# Reading a minibinder interface, substitution by substitution

The starting design is a 67-residue helical minibinder that rests its first and third helices against a bacterial Fe-S metabolism associated domain-containing protein.

Target: MVLPEKLQALIEELSLTDEDTRAEILIELADEFEPVTADIATTPYPEENRVPGCESEVFMFARARGDGSYDFHYAIENPQGISAMAMASIIQQTLSGLPADEIKSIPVDIAYQIFGRTLSMGKGQGLMGMVSMLKSVVG

Starting design: SEEEREKELISEFNKLLREKVREYRAGNLRKAAELLEKIKEVFPKIEPKNQEFLLQAFIRLMRGAMR

The predicted pose of the binder on its target:
């Protein structure tokens, strides 16, 4: 399977870390999360933008650039830990500016490669939902 | 085996990196510098492809600690 270059590089980096180091990297990635700005979306966020299945209240706003590539913006309300913010940050950093066909090729279970197989069922389902919605809204 | 030795080196790198970050955050800069010297002993023994990604992990965590 061929992943987008930046995402593949992150997967390789994480594959060389133990569980404790991975957790620290994911906390750092969550700290890098940039929430949506008011020119894109304001409260109350539309229900059609909500990512289903997330324990946090996650809203996604995809924007096509006109050349077939995409930018992704997220609002995360009442976060339940750092995982949704880390995943949103990863999507923003590794998938921005990519065409729809590269984004659609990403397997939804990539969440387990990023967060590890100890991910709870509830968080795993929500994170896979973030990837699934991403793939469904592009081209 | 060579693969098992590689895994042991990577494991040691991970441990030393976490220790260095912890000591740096605690303000123990002399100890953090000592841990860096240990990292510099392990790192060249790791395969160059894996070095590339482990360097990114090092940069990511040290950037966070310096913030």
């Amino acid at each position: 399977m061929v992943l987008p270059e930046k995402l593949q590089a992150l997967i390789e980096e994480l594959s060389l870390t133990d569980e404790d180091t991975r957790a620290e990297i994911l906390i750092e990635l969550a700290d890098e999360f940039e929430p949506v700005t008011a020119d894109i979306a304001t409260t109350p966020y539309p229900e059609e933008n909500r990512v289903p299945g997330c324990e946090s209240e996650v809203f996604m706003f995809a924007r096509a650039r006109g050349d077939g590539s995409y930018d992704f913006h997220y609002a995360i309300e009442n976060p339940q830990g750092i995982s949704a913010m880390a995943m949103a940050s990863i999507i923003q950093q590794t998938l921005s500016g990519l065409p729809a066909d590269e984004i659609k090729s990403i397997p939804v279970d990539i969440a387990y490669q990023i967060f590890g197989r100890t991910l709870s069922m509830g968080k795993g389902q929500g994170l896979m939902g973030m990837v699934s919605m991403l793939k469904s809204v592009v081209g | 085996s060579e693969e098992e030795r590689e895994k042991e080196l990577i494991s040691e790198f991970n441990k030393l990196l976490r220790e260095k970050v912890r000591e740096y955050r605690a303000g123990n800069l002399r100890k953090a510098a000592e841990l860096l010297e240990k990292i510099k002993e392990v790192f060249p023994k790791i395969e160059p492809k894996n070095q590339e990604f482990l360097l990114q992990a090092f940069i990511r965590l040290m950037r966070g600690a310096m913030r």

From helix 1, Asn14 and Arg18 reach the target's stretch from Leu16 to Thr21. The binder's Ile10, Asn50, Phe53 and Leu54 surround the target's Leu16, while Arg60, Arg63 and Arg67 pair with target glutamates.

All structures and binding effects here come from computation, not experiment. Every substitution is in the binder, and each mutant is compared with the parent sequence, the best design so far.

## Lys49 to glutamate

The first mutant has glutamate in place of Lys49, a helix 3 residue with no lasting target contact. Binding is predicted to be greatly reduced, and no reliable pose emerges. Added negative charge might disfavor this acidic target, but the contacts offer no explanation.

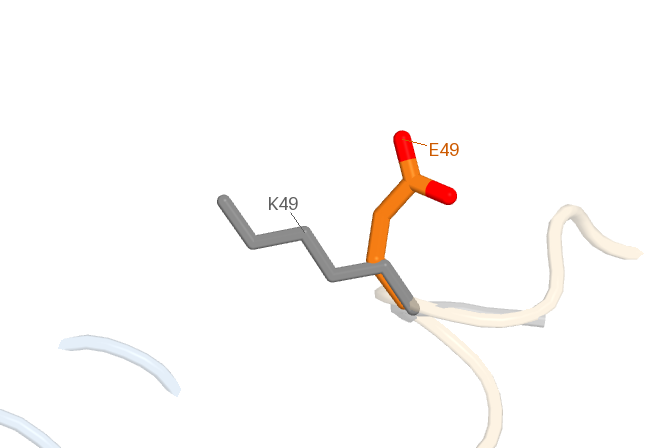
Glutamate at position 49, with no target residue near enough to draw; close-ups show old side chains in gray, new ones in orange and target residues in blue. Each close-up shows one of several predicted models, with close polar atoms joined by dashes; the discussion ignores those that don't recur across predictions.

## Ala57 and Arg60 to asparagine

Asparagines replace Ala57, whose backbone hydrogen-bonds to the target's Glu13, and Arg60, which forms a salt bridge with Glu13 and lies against Ile25 and Glu28. The computed verdict is a large loss. The binder sits differently, with neither asparagine holding the target. Losing the long, positive side chain is a plausible cause, though the substitutions are not separated.

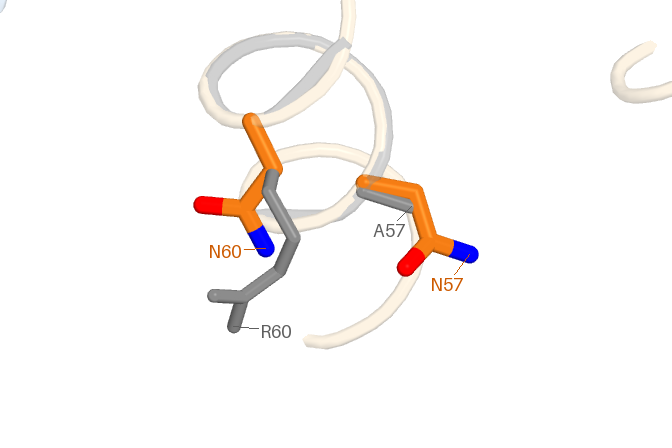
Asparagines at positions 57 and 60, with no target residue within drawing range.

## Leu54 to glutamine

This mutant carries glutamine in place of Leu54, which leans on the target's Leu16. Modeling suggests that the binder loses much of its affinity, and its placement becomes uncertain. Glutamine is probably too polar to partner that leucine.

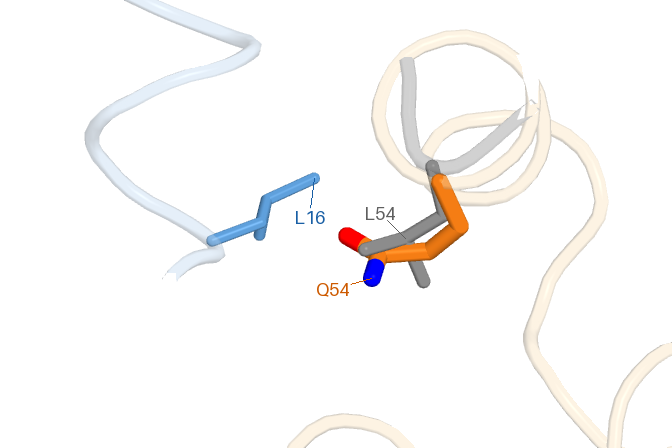
Glutamine at position 54 beside the target's Leu16.

## Asn14 to histidine, Asn50 to valine, Phe53 to alanine

Histidine replaces Asn14, which hydrogen-bonds to the target's Thr21 and the backbone of Leu16 and Asp18. Valine replaces Asn50, a neighbor of Leu16, and alanine replaces Phe53, which covers the target's Ala9, Glu12, Glu13 and Leu16.

The mutant is predicted to bind far worse than the parent sequence, with no dependable pose. Disturbed hydrogen bonds and lost aromatic packing could both contribute.

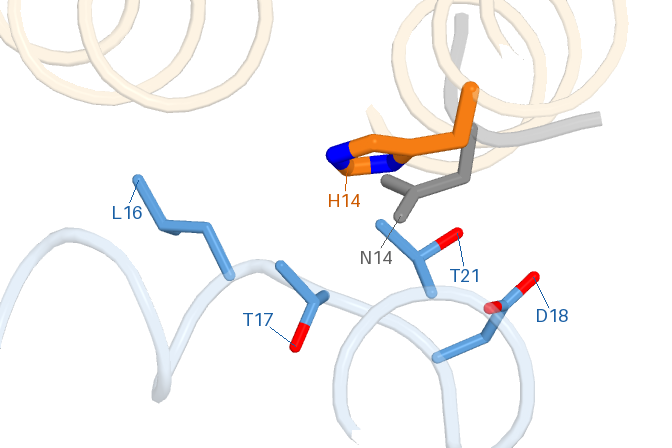
Histidine at position 14 with the target's Leu16, Thr17, Asp18 and Thr21.

## Phe43 to leucine, Pro44 to alanine

Helix 2 receives leucine in place of Phe43 and alanine in place of Pro44, neither of which steadily touches the target. Modeled binding surpasses that of the parent sequence, so both are carried forward. The new residues also stay off the interface. Removing a proline may steady the helix, but the leucine could matter too.

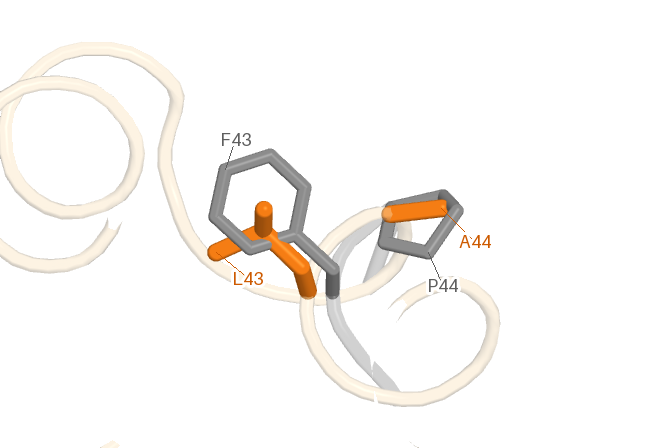
Leucine 43 and alanine 44, with no target residue close enough to show.

## Glu8 to arginine, Lys49 to glutamate, Ile59 to glutamate

Here arginine replaces Glu8 in helix 1, and glutamates replace Lys49 and Ile59 in helix 3. None of the old residues keeps a target contact. Together the substitutions increase predicted affinity, and this mutant becomes the parent sequence.

The new side chains do not engage the target either. The binder even gives up Arg25's salt bridge to Glu28, Phe53's packing on Leu16 and Ala57's hydrogen bond to Glu13, so contacts do not explain the gain. Glu49, costly alone in the starting design, is tolerated here, which argues against simple charge repulsion.

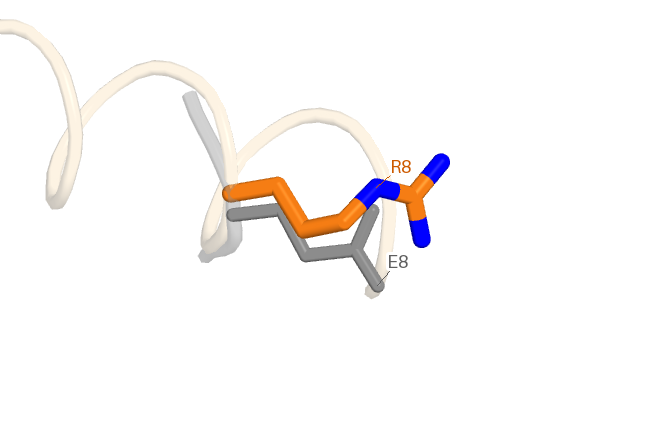
Arginine at position 8, with no target residue in range.

## Glu52 to proline

This mutant has proline in place of Glu52, which sits early in helix 3 without a steady target partner. Binding is expected to be enhanced, and the proline joins the parent sequence. It makes no lasting contact itself. Proline is often tolerated near a helix's start and may stiffen the backbone beside Phe53.

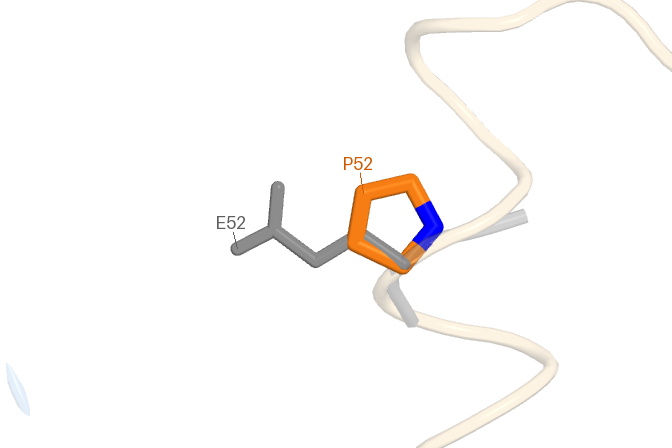
Proline at position 52, with no target residue near enough to appear.

## Arg60 to lysine

Lysine goes in place of Arg60, which now pairs with the target's Glu13 and rests on Ile25 and Leu29. The prediction is essentially no change, so arginine stays. Lysine keeps the salt bridge and the Leu29 contact, while the binder's Arg63 gains salt bridges to Glu28 and Glu32. Either long, positive side chain seems to serve.

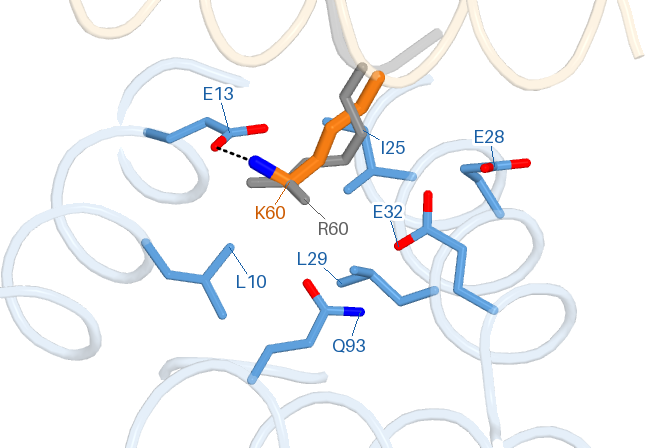
Lysine at position 60 among target residues including Glu13, Ile25, Glu28 and Leu29.

## Phe53 to tyrosine

Next comes tyrosine in place of Phe53, currently lying against the target's Ala9 and Glu12. Modeling suggests that the binder retains its affinity, and the parent sequence stands. Tyrosine also reaches Glu13 and Leu16, without evident benefit. The shared aromatic ring probably does the useful work.

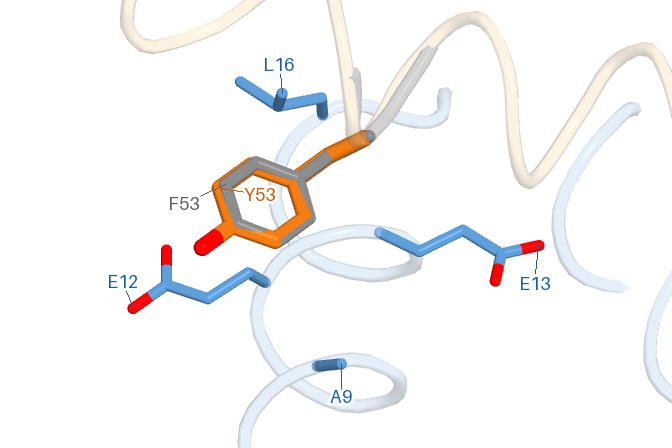
Tyrosine at position 53 with the target's Ala9, Glu12, Glu13 and Leu16.

## Asn14 to glutamine, Gln56 to leucine

Glutamine replaces Asn14, the hydrogen-bonding partner of the target's Leu16, Asp18 and Thr21. Leucine replaces Gln56, which in the parent sequence hydrogen-bonds to the target's Glu13 and the backbone of Ala9.

In the model, this mutant falls far short of the parent sequence. The pose shifts, both positions lose hold, and the binder's Arg18 stops packing against Thr21. Glutamine may be too long for asparagine's geometry, and leucine's side chain cannot hydrogen-bond. Either could be responsible.

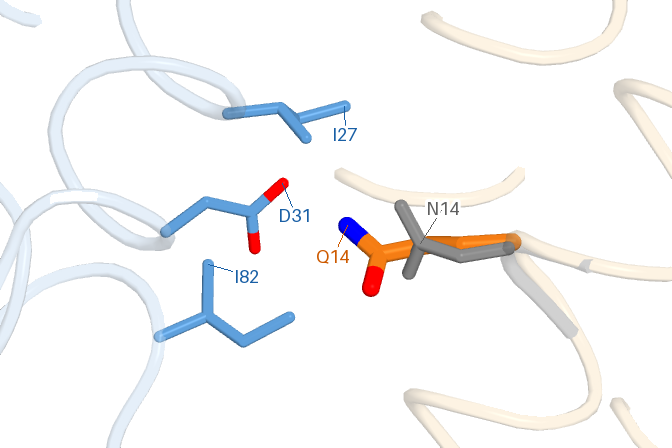
Glutamine at position 14 with the target's Ile27, Asp31 and Ile82, the parent overlaid on the mutant's pose.

## Ile10 to valine

This mutant puts valine in place of Ile10, which touches the target's Leu16. Predicted binding resembles that of the parent sequence, so isoleucine remains. Valine still reaches Leu16, suggesting that a slightly smaller hydrophobic group is enough.

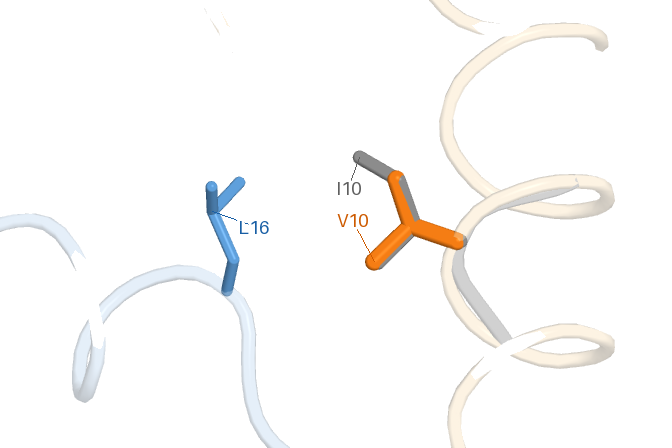
Valine at position 10 next to the target's Leu16.

## Asn50 to phenylalanine, Phe53 to asparagine

Phenylalanine replaces Asn50, beside the target's Leu16, and asparagine replaces Phe53, over Ala9 and Glu12. The exchange sharply decreases computed affinity. Both new residues touch Leu16, but position 53 leaves Ala9, and the binder's Gln56 loses its hydrogen bonds to Ala9 and Glu13. A ring at 50 apparently cannot substitute for one at 53, and may itself be disruptive.

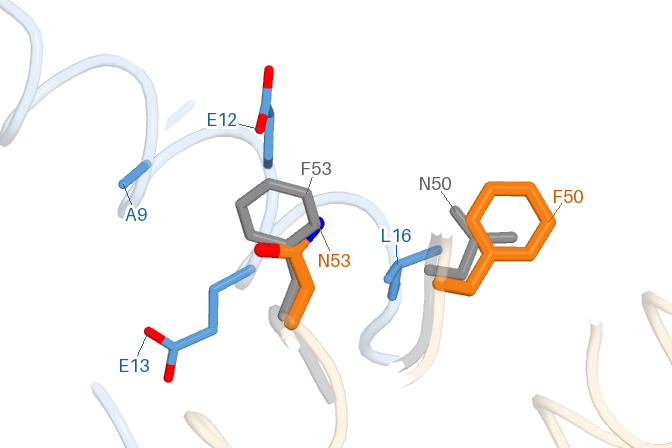
Phenylalanine 50 and asparagine 53 with the target's Ala9, Glu12, Glu13 and Leu16.

## Gln56 to tryptophan, Gly64 to histidine

Tryptophan goes in place of Gln56, which hydrogen-bonds to the target's Ala9 and Glu13, and histidine in place of Gly64, which only grazes Glu28. Binding is predicted to be much weaker.

Tryptophan lies against Ala9 and Glu13 without those hydrogen bonds. Histidine hydrogen-bonds to Glu24 and meets Ile27 and Glu28, but the binder's Asn14 and Arg18 no longer pack on Thr21, nor Arg60 on Leu29. The added bulk may pry established contacts apart.

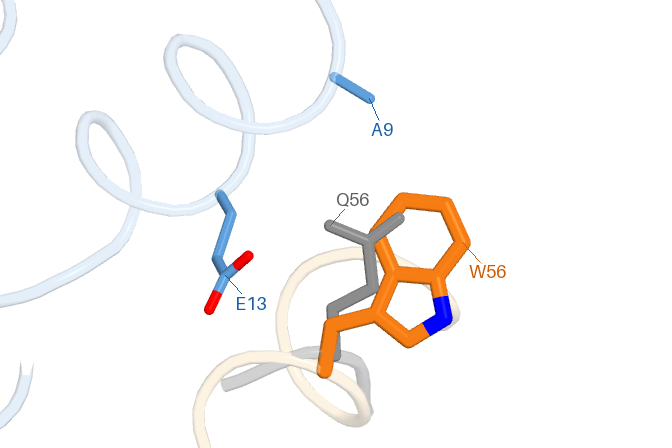
Tryptophan at position 56 with the target's Ala9 and Glu13.

## Phe53 to methionine, Leu54 and Arg67 to isoleucine

Methionine replaces Phe53, over the target's Ala9 and Glu12. Isoleucines replace Leu54, against Leu16, and the terminal Arg67, which pairs with Glu28. The predicted result is a heavy loss, with no trustworthy pose. Hydrophobicity alone seems insufficient, although reshaped packing cannot be separated from the missing salt bridge.

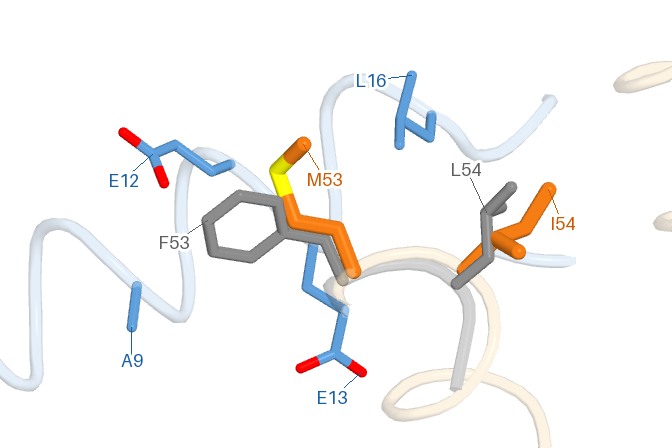
Methionine 53 and isoleucine 54 with the target's Ala9, Glu12, Glu13 and Leu16.

## Asn14 to threonine, Arg60 to asparagine, Leu61 to phenylalanine

Threonine replaces Asn14, which holds the target's loop around Asp18, and asparagine replaces Arg60, the partner of Glu13. Phenylalanine replaces Leu61, which rests on the target's Glu24 and Ile25. Modeling suggests a steep drop in affinity and yields no convincing placement. Polar anchors on both helices change at once, so the phenylalanine's role is unknown.

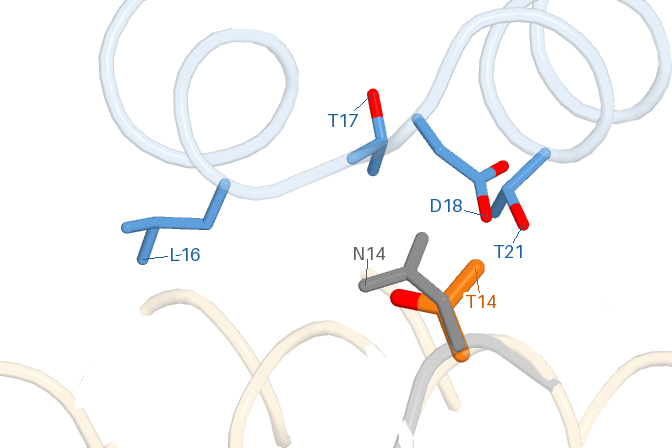
Threonine at position 14 with the target's Leu16, Thr17, Asp18 and Thr21.

## Ile10 to proline, Arg18 to glutamate

Proline goes in place of Ile10, next to the target's Leu16. Glutamate goes in place of Arg18, which forms a salt bridge with Asp18, touches Asp20 and hydrogen-bonds to Thr21. This mutant is expected to underperform the parent sequence by a wide margin, and its pose is unresolved. A mid-helix proline could distort helix 1, while glutamate would bring negative charge toward the target's aspartates.

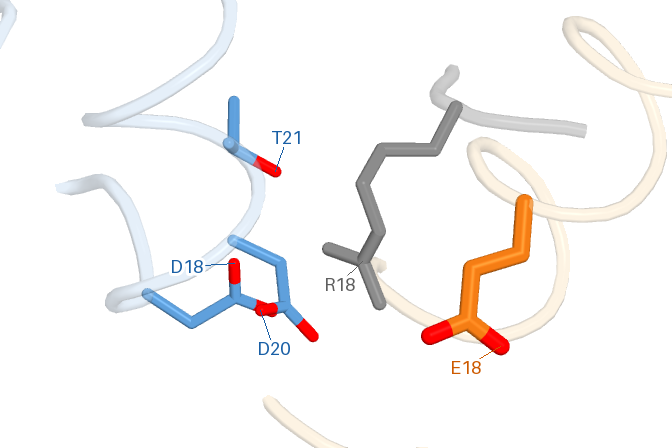
Glutamate at position 18 with the target's Asp18, Asp20 and Thr21.

## The resulting design

The best design carries Arg8, Leu43, Ala44, Glu49, Pro52 and Glu59: SEEEREKRLISEFNKLLREKVREYRAGNLRKAAELLEKIKEVLAKIEPENQPFLLQAFERLMRGAMR

It is predicted to bind far better than the starting design, with a confidently modeled interface. None of these substituted residues steadily touches the target, so they presumably act through the binder's own structure.

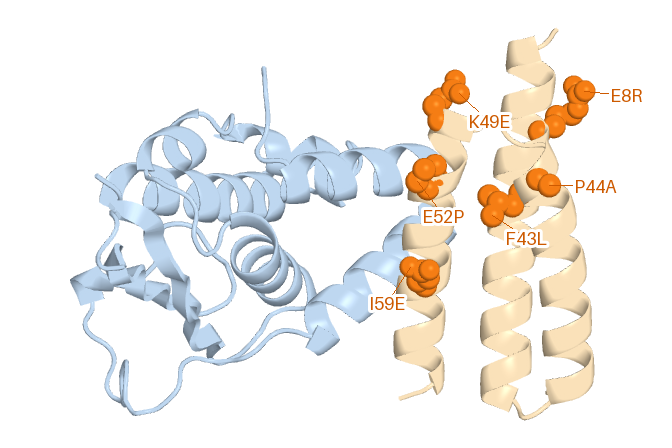
The final complex, with the target in pale blue, the binder in pale orange and substituted side chains as orange spheres.

## What this target wants

The predictions favor hydrophobic packing around the target's Leu16, from Leu54 and isoleucine or valine at binder position 10, with Asn50 alongside. Position 53 suits phenylalanine or tyrosine, and Leu61 covers the target's Ile25.

For the acidic surroundings, they favor Asn14 and Arg18 facing the target's Asp18 and Thr21, Gln56 hydrogen-bonding to Ala9 and Glu13, arginine or lysine at 60 pairing with Glu13, and Arg67 near Glu28. Support for most of these comes from contacts and combined substitutions, so their individual importance is less certain.

The models discourage polar glutamine at 54, along with combinations that replace Asn14, remove the ring at 53 or the positive charge at 18 or 60, or add bulk at 56 and 64. They favor preserving this contact face while refining the helices that support it.